Interviewer: The target is an MPN domain-containing protein from unclassified Theionarchaea, possibly just one domain of it: MFLNQEQFRVILLDSKKRLIRTCIVSIGSLNAATVHPRDVYRPAITYGAASLILVHNHPSGDPTPSDQDILLAQQLYMCGSILDITVSDHAIIGTEGFVCLKEQELI

The starting design is an antibody Fv, with each chain numbered sequentially: VH: QVQLVQSGAEVKKPGASVKVSCKASGYNFLIGYKHWVRQAPGQGLEWIGKIDPLEGETHFNQKFEDRATLTVDRSTSTVYMELSSLRSEDTAVYYCAKIGSNRDHYWGQGTTVTVSS VL: DIQMTQSPSSLSASVGDRVTITCRTSGNINSYLAWYQQKPGKAPKLLIYNANNLGDAVPSRFSGSGSGTDYTLTISSLQPEDFATYYCQHTYGSPSTFGGGTKVEIK

The predicted pose of the binder on its target:
């Protein structure tokens, strides 16, 4: 989805990888100050997710991850491991493509 | 200052197994897959597989899937590659590496495994 | 699985020559391609990541170009220390495969 601001979403999945729901976690500039692990994992725990997919967009249309994106993704990935709610991937959405950080081994 | 230090050279007979270690230091060991790549004498680089040290997830080149085992000891920041049912064509230098879609590429020094009767 | 076809397999060149090595992929890898230099008895050394970015401490005579399925490593003026074997590798998902290598020899 192309948007004029960054949005961070979490896609909650059950044990058979079926969609439970999608939650918007943050709108606006994304960094450690605006995206907190508790805001990602609260809905995950509440709805009983077995795993999740993290998604955010870049309004520029360029899905290339910044250093800040990678740092945030690594932090959230490690939190998921501790909670046994696996982060399956983290996608950054651009205008004509996307980058999956786990698939690209950035997390 | 990042280092991947591998165990020493091995000489094995056909049918045996070998286990090569790779100890990481200088970075957060739990971030990023650890790859194993081999190179037979005079040959190119051949990807064996990778392991996620945090989750234990593994992926293998189909050629090695039945004979290779990758494991992690998180307490020592060490990954292991075990190759069973060795043949003479398994003679190679075996590398561990941290590889990705960025500048952070690190390779171990290599471990020579010789399989001969 | 994405196949990597590297050419030539070997070449002979003189100090000062411009050397071009190509890597063709069986599918679009979105410029997630690395180039390595390897000298006998040594581990591979990163030269180029993401098709056209220089690795740390890599001389500017090395450059990478290309997109999609066609990629090129160029050495603008070959130096004595550049006689080595060069490999491409895609970093676009798994498995991460290597080209067959290009041996650059002194003429």
């Amino acid at each position: 989805m192309f948007l004029n601001q960054e949005q961070f979403r979490v896609i909650l999945l059950d044990s058979k990888k079926r969609l439970i729901r999608t939650c918007i976690v943050s709108i606006g500039s994304l960094n450690a100050a605006t995206v907190h692990p508790r805001d990602v994992y609260r809905p995950a725990i509440t709805y009983g997710a077995a795993s999740l997919i993290l998604v955010h967009n870049h309004p520029s249309g360029d899905p290339t991850p910044s250093d800040q994106d990678i740092l945030l993704a690594q932090q959230l990935y490690m939190c998921g491991s501790i909670l046994d709610i696996t982060v399956s991937d983290h996608a950054i959405i651009g205008t004509e493509g996307f980058v999956c950080l786990k698939e690209q081994e950035l997390i | 200052q990042v280092q991947l230090v591998q165990s020493g050279a091995e000489v094995k007979k056909p049918g045996a197994s070998v286990k090569v270690s790779c100890k990481a230091s200088g970075y957060n060991f739990l971030i990023g897959y650890k790859h194993w790549v081999r190179q037979a004498p005079g040959q190119g680089l051949e990807w064996i597989g990778k392991i996620d040290p945090l989750e234990g997830e593994t992926h293998f080149n189909q050629k090695f899937e039945d004979r290779a085992t990758l494991t992690v000891d998180r307490s020592t920041s060490t990954v292991y590659m075990e190759l069973s049912s060795l043949r003479s064509e398994d003679t190679a230098v075996y590398y561990c590496a941290k590889i990705g879609s960025n500048r952070d590429h690190y390779w171990g020094q290599g471990t020579t495994v010789t399989v001969s009767s | 699985d994405i196949q990597m076809t590297q050419s030539p397999s070997s070449l002979s060149a003189s100090v000062g020559d411009r050397v071009t090595i190509t890597c063709r992929t069986s599918g679009n890898i979105n410029s997630y391609l690395a180039w390595y230099q390897q000298k006998p008895g040594k581990a591979p050394k990163l030269l180029i990541y993401n098709a056209n970015n220089l690795g740390d401490a890599v001389p500017s005579r090395f450059s990478g170009s290309g997109s999609g399925t066609d990629y090129t490593l160029t050495i603008s003026s070959l130096q004595p220390e550049d006689f080595a074997t060069y490999y491409c590798q895609h970093t676009y998902g798994s498995p991460s495969t290597f080209g067959g290598g290009t041996k650059v020899e002194i003429k």

How does it sit?

Designer: Every structure and outcome here is computed, and none has been checked by experiment. I call antibody residues heavy or light; all others are the target's.

Heavy Leu30, Ile31 and Leu54 cover a helical patch formed by the target's Gln74, Tyr77, Met78 and Ser81. Heavy Asp52 hydrogen-bonds to Tyr77 and, like heavy Glu57, forms a salt bridge with Lys102. Heavy Tyr33 lies against Lys102 and Glu105, and that glutamate has polar partners in heavy His35 and Lys50. Heavy Ser101 hydrogen-bonds to Gln104, light Tyr32 and Tyr92 rest against it, and heavy Asn102 touches Leu106.

Interviewer: Taking that as the baseline, does valine in place of heavy Tyr33 help, hurt or make no difference?

Designer: It is predicted to be neutral, so the baseline stays. Tyrosine packs against the target's Lys102 and Glu105 and hydrogen-bonds to the lysine. The shorter valine keeps only the Glu105 contact, which suggests that hydrogen bond is dispensable here.

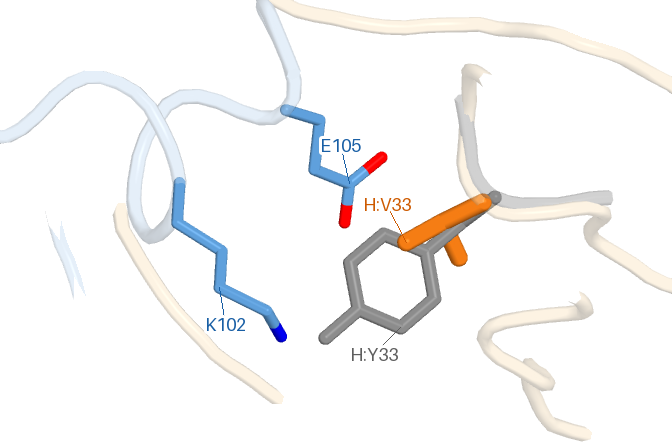
Valine in place of heavy Tyr33 near Lys102 and Glu105, with the old side chain gray, the new one orange and target residues blue. Dashes in these pictures mark polar contacts in a single prediction; the text follows the consensus of the predictions, so the two can differ.

Interviewer: I can only budget for mutants that improve binding. Does methionine in place of heavy Ile31 qualify?

Designer: It qualifies: predicted binding goes up, and this becomes the baseline. In this first heavy loop, isoleucine touches Gln74 and Met78, whereas methionine reaches Gln74, Tyr77 and Ile107. Its long, flexible side chain seems to span the gap between the helix and the target's tail. Heavy Tyr33 and Glu57 lose their polar bonds to Lys102, apparently an affordable price.

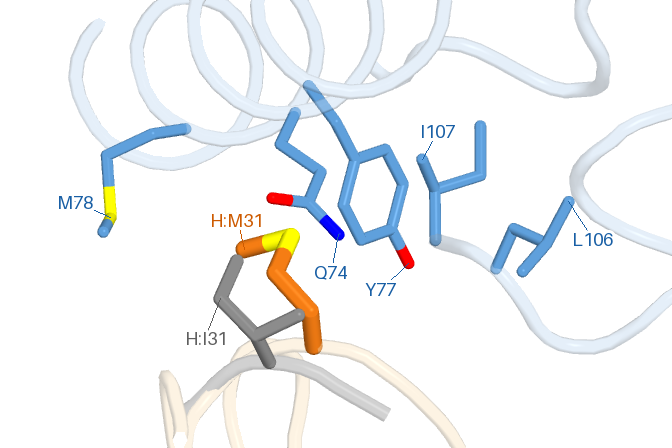
Methionine in place of heavy Ile31, beside target Gln74, Tyr77, Met78 and Ile107.

Interviewer: Would leucine in place of heavy Ile99, with serine in place of heavy Asn102, leave binding unaffected?

Designer: No, it is predicted to rise, and both are carried forward. In this third heavy loop, leucine grazes Glu105 just as isoleucine does, while serine trades packing on Leu106 for light contact with it and Gln104. Heavy Met31 picks up Met78, and heavy Ser101 loses a hydrogen bond to Gln104. The added packing may help, but neither replacement can take the credit alone.

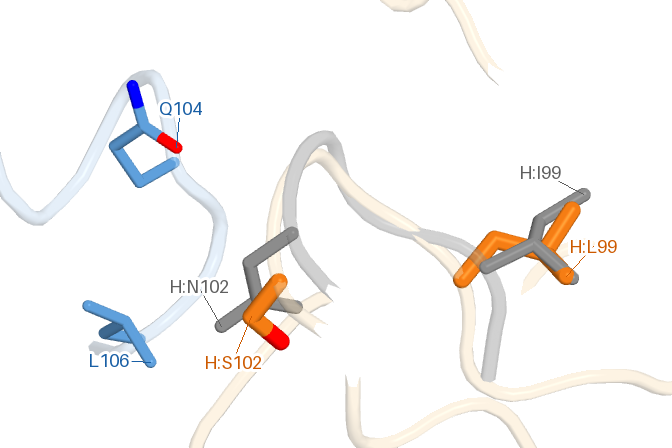
Serine in place of heavy Asn102 and leucine in place of heavy Ile99, with target Gln104 and Leu106.

Interviewer: How do you rate aspartate in place of heavy Gly32, with threonine in place of heavy Tyr33?

Designer: It hurts predicted binding badly. In the baseline, the glycine skims Glu105 and Ile107 while the tyrosine covers Lys102 and Glu105. The mutant has no reliable modelled arrangement, so I cannot describe new contacts. An acid near Glu105 is a plausible problem, but this pair doesn't isolate it.

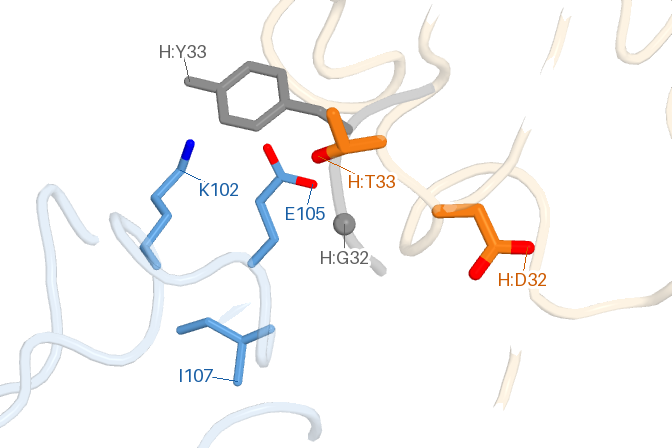
Threonine in place of heavy Tyr33 and aspartate in place of heavy Gly32, with target Lys102, Glu105 and Ile107.

Interviewer: Does methionine in place of heavy Gly100 earn a place in my budget?

Designer: It doesn't; predicted binding goes down. Glycine lies lightly against Gln104 and Glu105, and methionine packs on Glu105 alone. A greasy side chain is a poor partner for a carboxylate, and the loop may also need glycine's flexibility.

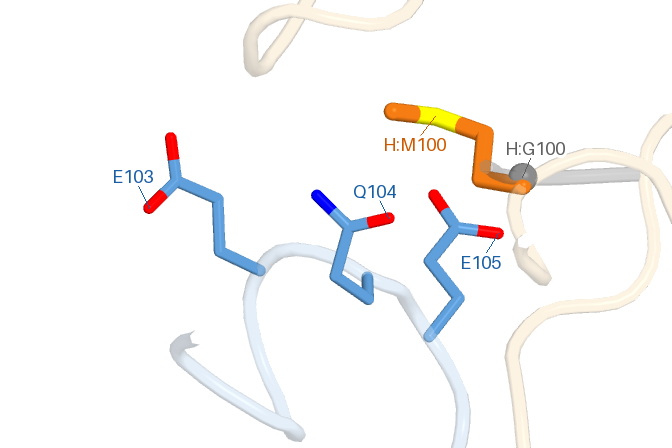
Methionine in place of heavy Gly100, near target Glu103, Gln104 and Glu105.

Interviewer: Is binding indifferent to threonine in place of heavy His35, with leucine in place of light Tyr32?

Designer: No, the predicted drop is large. Threonine loses histidine's hydrogen bond to Glu105, and leucine touches only Gln104 where tyrosine also covers Glu103. The antibody shifts, pulling heavy Leu30 and Leu54 off Met78 and breaking a baseline hydrogen bond between heavy Glu55 and Ser81. Either shorter side chain could be responsible.

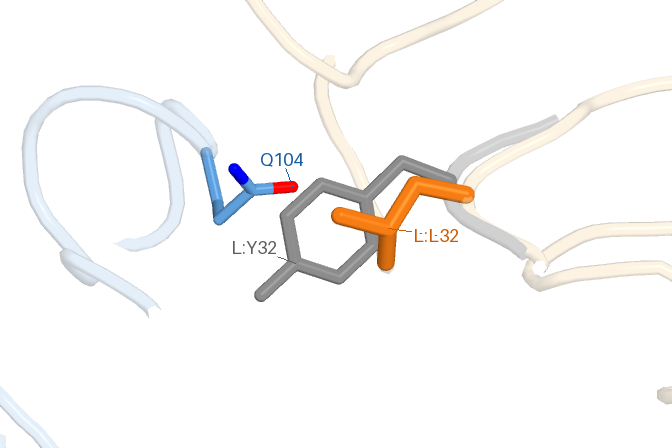
Leucine in place of light Tyr32 beside target Gln104, with the old binder laid onto the new pose.

Interviewer: Is isoleucine in place of heavy Tyr33 helpful, harmful or neutral?

Designer: Very harmful, by prediction, so tyrosine stays. Isoleucine keeps Glu105 but loses Lys102, and the antibody moves. Heavy Ser101 regains a hydrogen bond to Gln104, but heavy Asp52, Leu54 and Glu55 lose contacts with Tyr77, Met78 and Ser81. Valine gives up Lys102 harmlessly in the starting design, so that loss alone is no explanation. The shift may matter more.

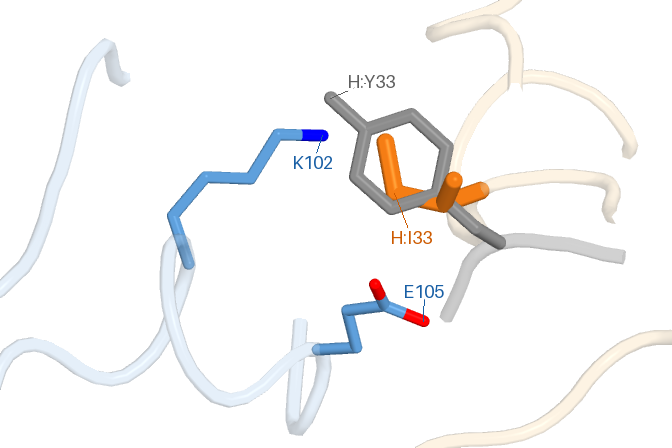
Isoleucine in place of heavy Tyr33, near target Lys102 and Glu105.

Interviewer: Is asparagine in place of heavy His35 worth paying for?

Designer: No, binding is expected to fall. Both side chains hydrogen-bond to Glu105, and heavy Ser101 even gains a bond to Gln104. The contacts don't explain the loss, though histidine's ring may fill the space better.

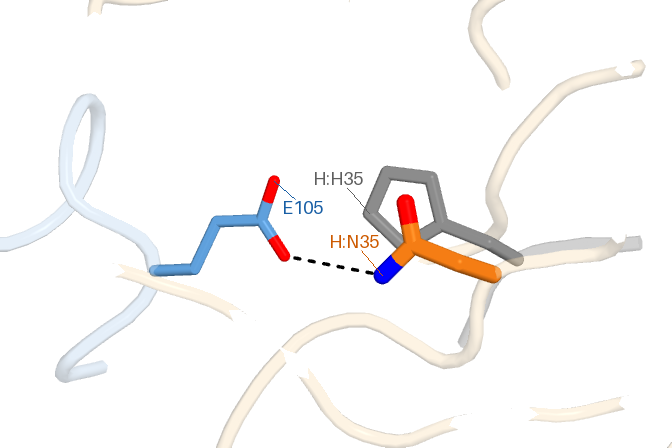
Asparagine in place of heavy His35, beside target Glu105.

Interviewer: Would aspartate in place of heavy Gly32, on its own, leave binding unchanged?

Designer: No, predicted binding drops sharply. Glycine sits close to Glu105 and Ile107, whereas aspartate makes no lasting target contact. Added bulk and negative charge probably suit this spot poorly. This replacement could be enough to account for the earlier result with threonine.

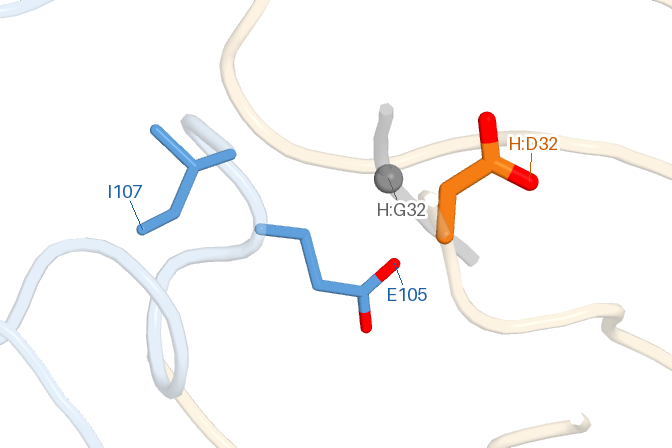
Aspartate in place of heavy Gly32, with target Glu105 and Ile107.

Interviewer: What is your rating for isoleucine back in place of heavy Met31?

Designer: It hurts predicted binding. Isoleucine keeps Gln74 and Met78 but misses Tyr77. Heavy Tyr33 and Glu57 recover their bonds to Lys102, and heavy Ser101 bonds to the Gln104 backbone, yet these don't compensate. I infer that reaching Tyr77 is worth more.

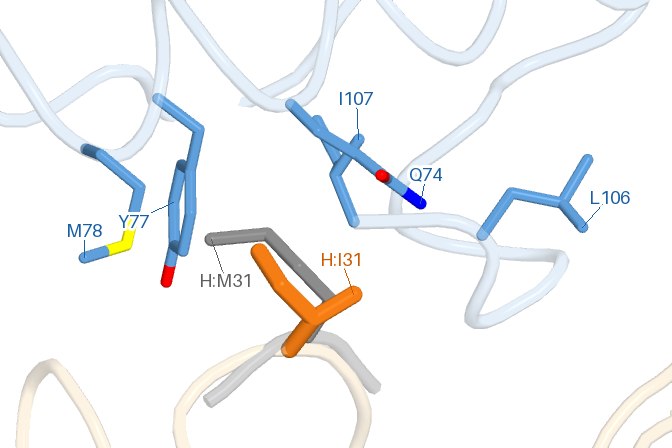
Isoleucine in place of heavy Met31, beside target Gln74, Tyr77 and Met78.

Interviewer: Does valine in place of heavy Ser102 qualify for funding?

Designer: It doesn't; predicted binding is flat, and serine stays. Valine packs against Gln104 and Leu106, which serine only brushes, but heavy Ser101 loses its packing on Gln104. The gain and loss may cancel.

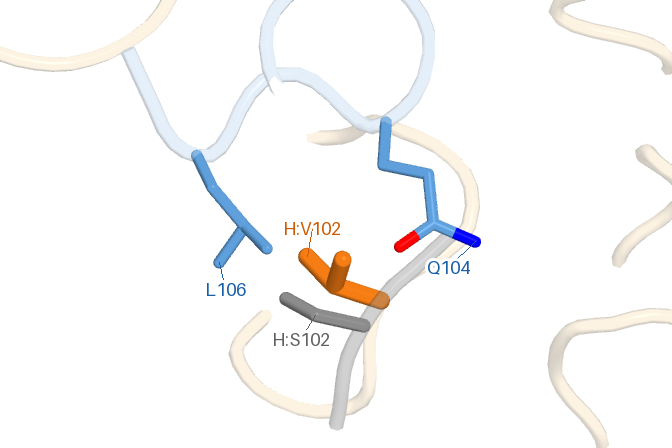
Valine in place of heavy Ser102, beside target Gln104 and Leu106.

Interviewer: Is it true that aspartate in place of heavy Glu57, with methionine in place of heavy Leu99, makes no difference?

Designer: No, modelled binding drops. The shorter acid loses glutamate's faint contact with Lys102, while methionine grazes Glu105 as leucine does. Heavy Leu30, Glu55 and Ser101 find new contacts with Tyr77, Thr86 and Gln104. However, heavy Leu30 and Leu54 leave Met78, and heavy Asp52 loses its bond to Tyr77. That looser hold on the helix may be the cost, though I can't assign it to either replacement.

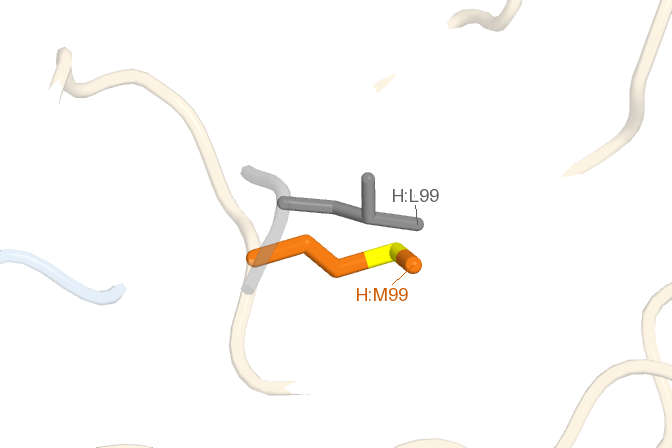
Methionine in place of heavy Leu99, with no target residue close enough to be drawn.

Interviewer: Does leucine in place of heavy Met31 help, hurt or do neither?

Designer: It is predicted to hurt. Like isoleucine, leucine touches Gln74 and Met78 but misses Tyr77, and a new bond from heavy Ser101 to Gln104 doesn't make up for it. Being hydrophobic seems insufficient here without methionine's unbranched reach.

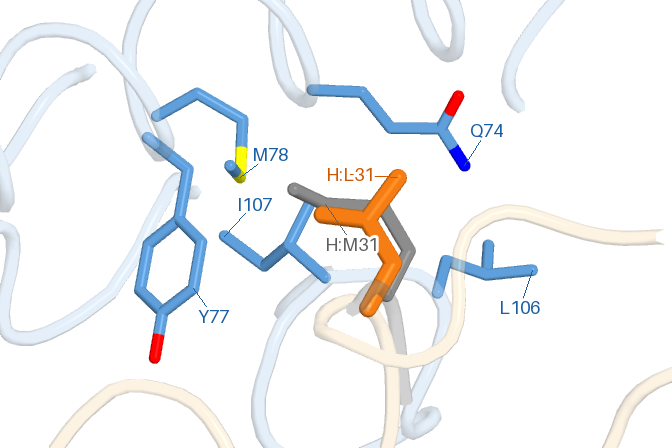
Leucine in place of heavy Met31, beside target Gln74, Tyr77 and Met78.

Interviewer: Should my budget cover glutamine in place of heavy Tyr33, with leucine in place of heavy Asp52?

Designer: No, computed binding goes down. Glutamine keeps Glu105 and hydrogen-bonds to the Lys102 backbone. Leucine packs on Lys102 but cannot make aspartate's salt bridge or its bond to Tyr77. Heavy Glu55 takes over the salt bridge and touches Tyr77, giving up its bond to Ser81. Losing aspartate's two polar links may matter, but the replacements aren't separated.

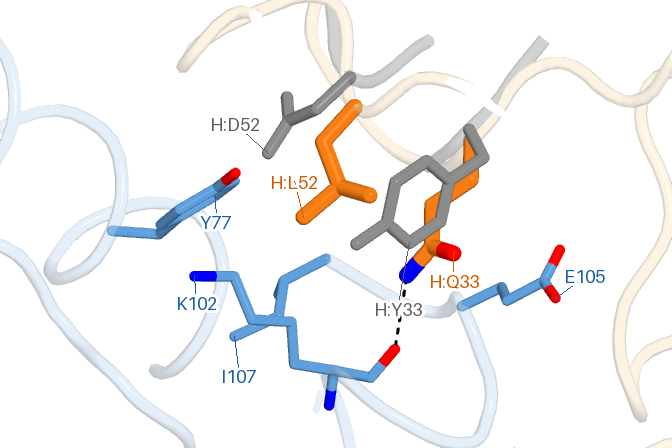
Glutamine in place of heavy Tyr33 and leucine in place of heavy Asp52, near target Tyr77, Lys102 and Glu105.

Interviewer: Would glycine in place of heavy Ser101 leave binding where it is?

Designer: No, predicted binding rises, and this becomes the baseline. Serine here only packs against Gln104, whereas glycine makes a backbone-to-backbone hydrogen bond with it. Serine has that bond in the starting design, so glycine isn't essential to it, but its flexibility probably makes the geometry easier in the altered loop.

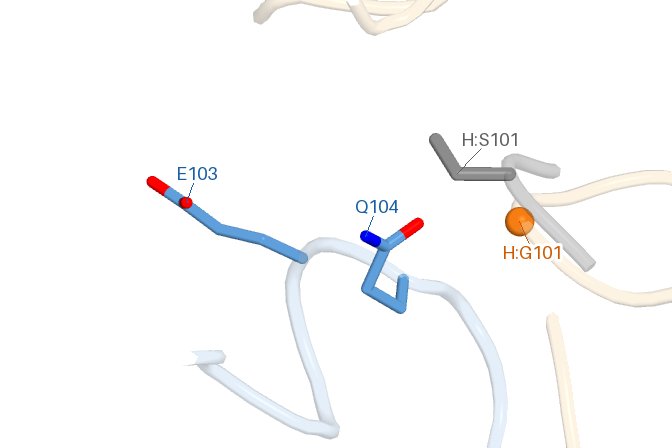
Glycine in place of heavy Ser101, beside target Glu103 and Gln104.

Interviewer: How does lysine in place of heavy Arg103 rate?

Designer: Neutral in the prediction, so arginine stays. Neither makes a persistent contact with the target, and the positive charge is conserved, so little changes at the interface.

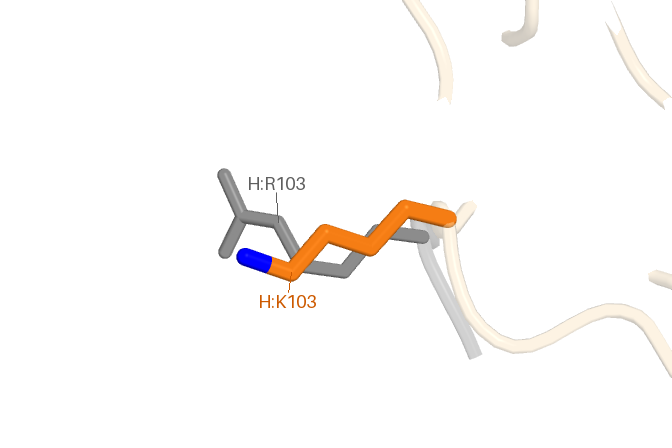
Lysine in place of heavy Arg103, with no target residue near enough to show.

Interviewer: Would lysine in place of heavy Leu54 justify the expense?

Designer: No, predicted binding falls steeply. From the second heavy loop, leucine covers Tyr77, Met78 and Ser81. Lysine keeps only Tyr77 and brings its positive charge close to Lys102. It and heavy Gly32 both bond to the Ile107 backbone, but heavy Asp52 and Glu55 lose their bonds to Tyr77 and Ser81. Repulsion and lost hydrophobic cover probably outweigh the gains.

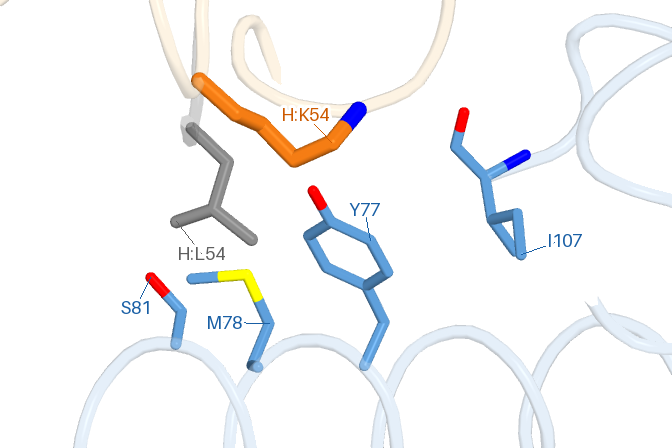
Lysine in place of heavy Leu54, with target Tyr77, Met78, Ser81 and Ile107.

Interviewer: Is binding unaffected by threonine in place of heavy Met31, with glutamine in place of heavy Asp52?

Designer: No, it is expected to drop. Threonine hydrogen-bonds to Gln74 and keeps Ile107, but misses Tyr77 and Met78. Glutamine still bonds to Tyr77 but, being uncharged, loses the Lys102 salt bridge. Heavy Gly32, Tyr33 and Glu55 gain hydrogen bonds, while heavy Leu30 leaves Met78 and heavy Glu55 loses its Ser81 bond. The new bonds seem not to repay the losses, and either replacement could contribute.

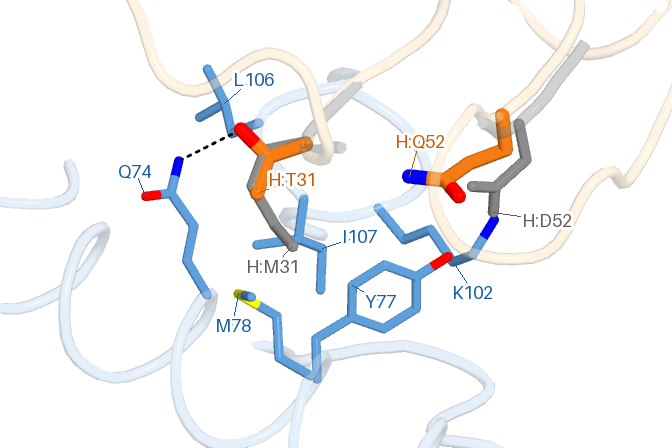
Threonine in place of heavy Met31 and glutamine in place of heavy Asp52, near target Gln74, Tyr77, Met78 and Lys102.

Interviewer: Which design comes out best overall?

Designer: The one carrying heavy Met31, Leu99, Gly101 and Ser102. It is predicted to bind far better than the start, with a confidently modelled interface. Its sequence is: VH: QVQLVQSGAEVKKPGASVKVSCKASGYNFLMGYKHWVRQAPGQGLEWIGKIDPLEGETHFNQKFEDRATLTVDRSTSTVYMELSSLRSEDTAVYYCAKLGGSRDHYWGQGTTVTVSS VL: DIQMTQSPSSLSASVGDRVTITCRTSGNINSYLAWYQQKPGKAPKLLIYNANNLGDAVPSRFSGSGSGTDYTLTISSLQPEDFATYYCQHTYGSPSTFGGGTKVEIK

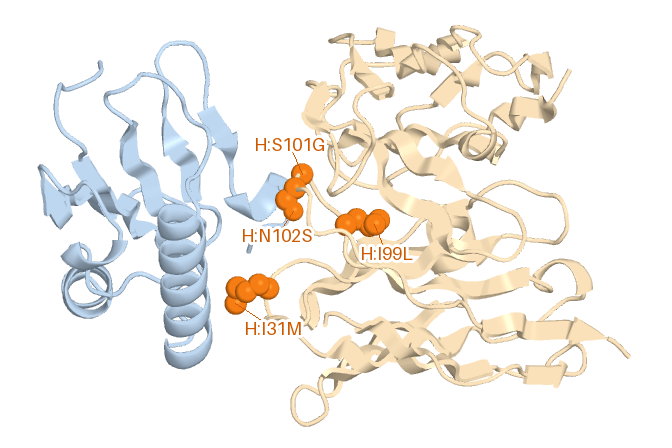
The whole final complex, with the target pale blue, the binder pale orange and side chains that differ from the start as orange spheres.

Interviewer: So what does this target want from a binder?

Designer: The predictions favor hydrophobic cover on the helix around Tyr77 and Met78, supplied by heavy Leu30, Leu54 and a long, flexible methionine at heavy 31. They favor polar partners beside it: heavy Asp52 for Tyr77 and Lys102, heavy Glu55 for Ser81, and heavy His35 for Glu105. Heavy Tyr33 and light Tyr32 lay rings along the stretch from Lys102 to Glu105, though neither is shown to be irreplaceable. Glycine suits heavy 32, 100 and 101, the last pairing with the Gln104 backbone.

They disfavor an acid at heavy 32, isoleucine at heavy 33, branched side chains at heavy 31, bulk at heavy 100 and positive charge at heavy 54. Above all, they argue against gaining scattered hydrogen bonds at the cost of the hold on Tyr77 and Met78.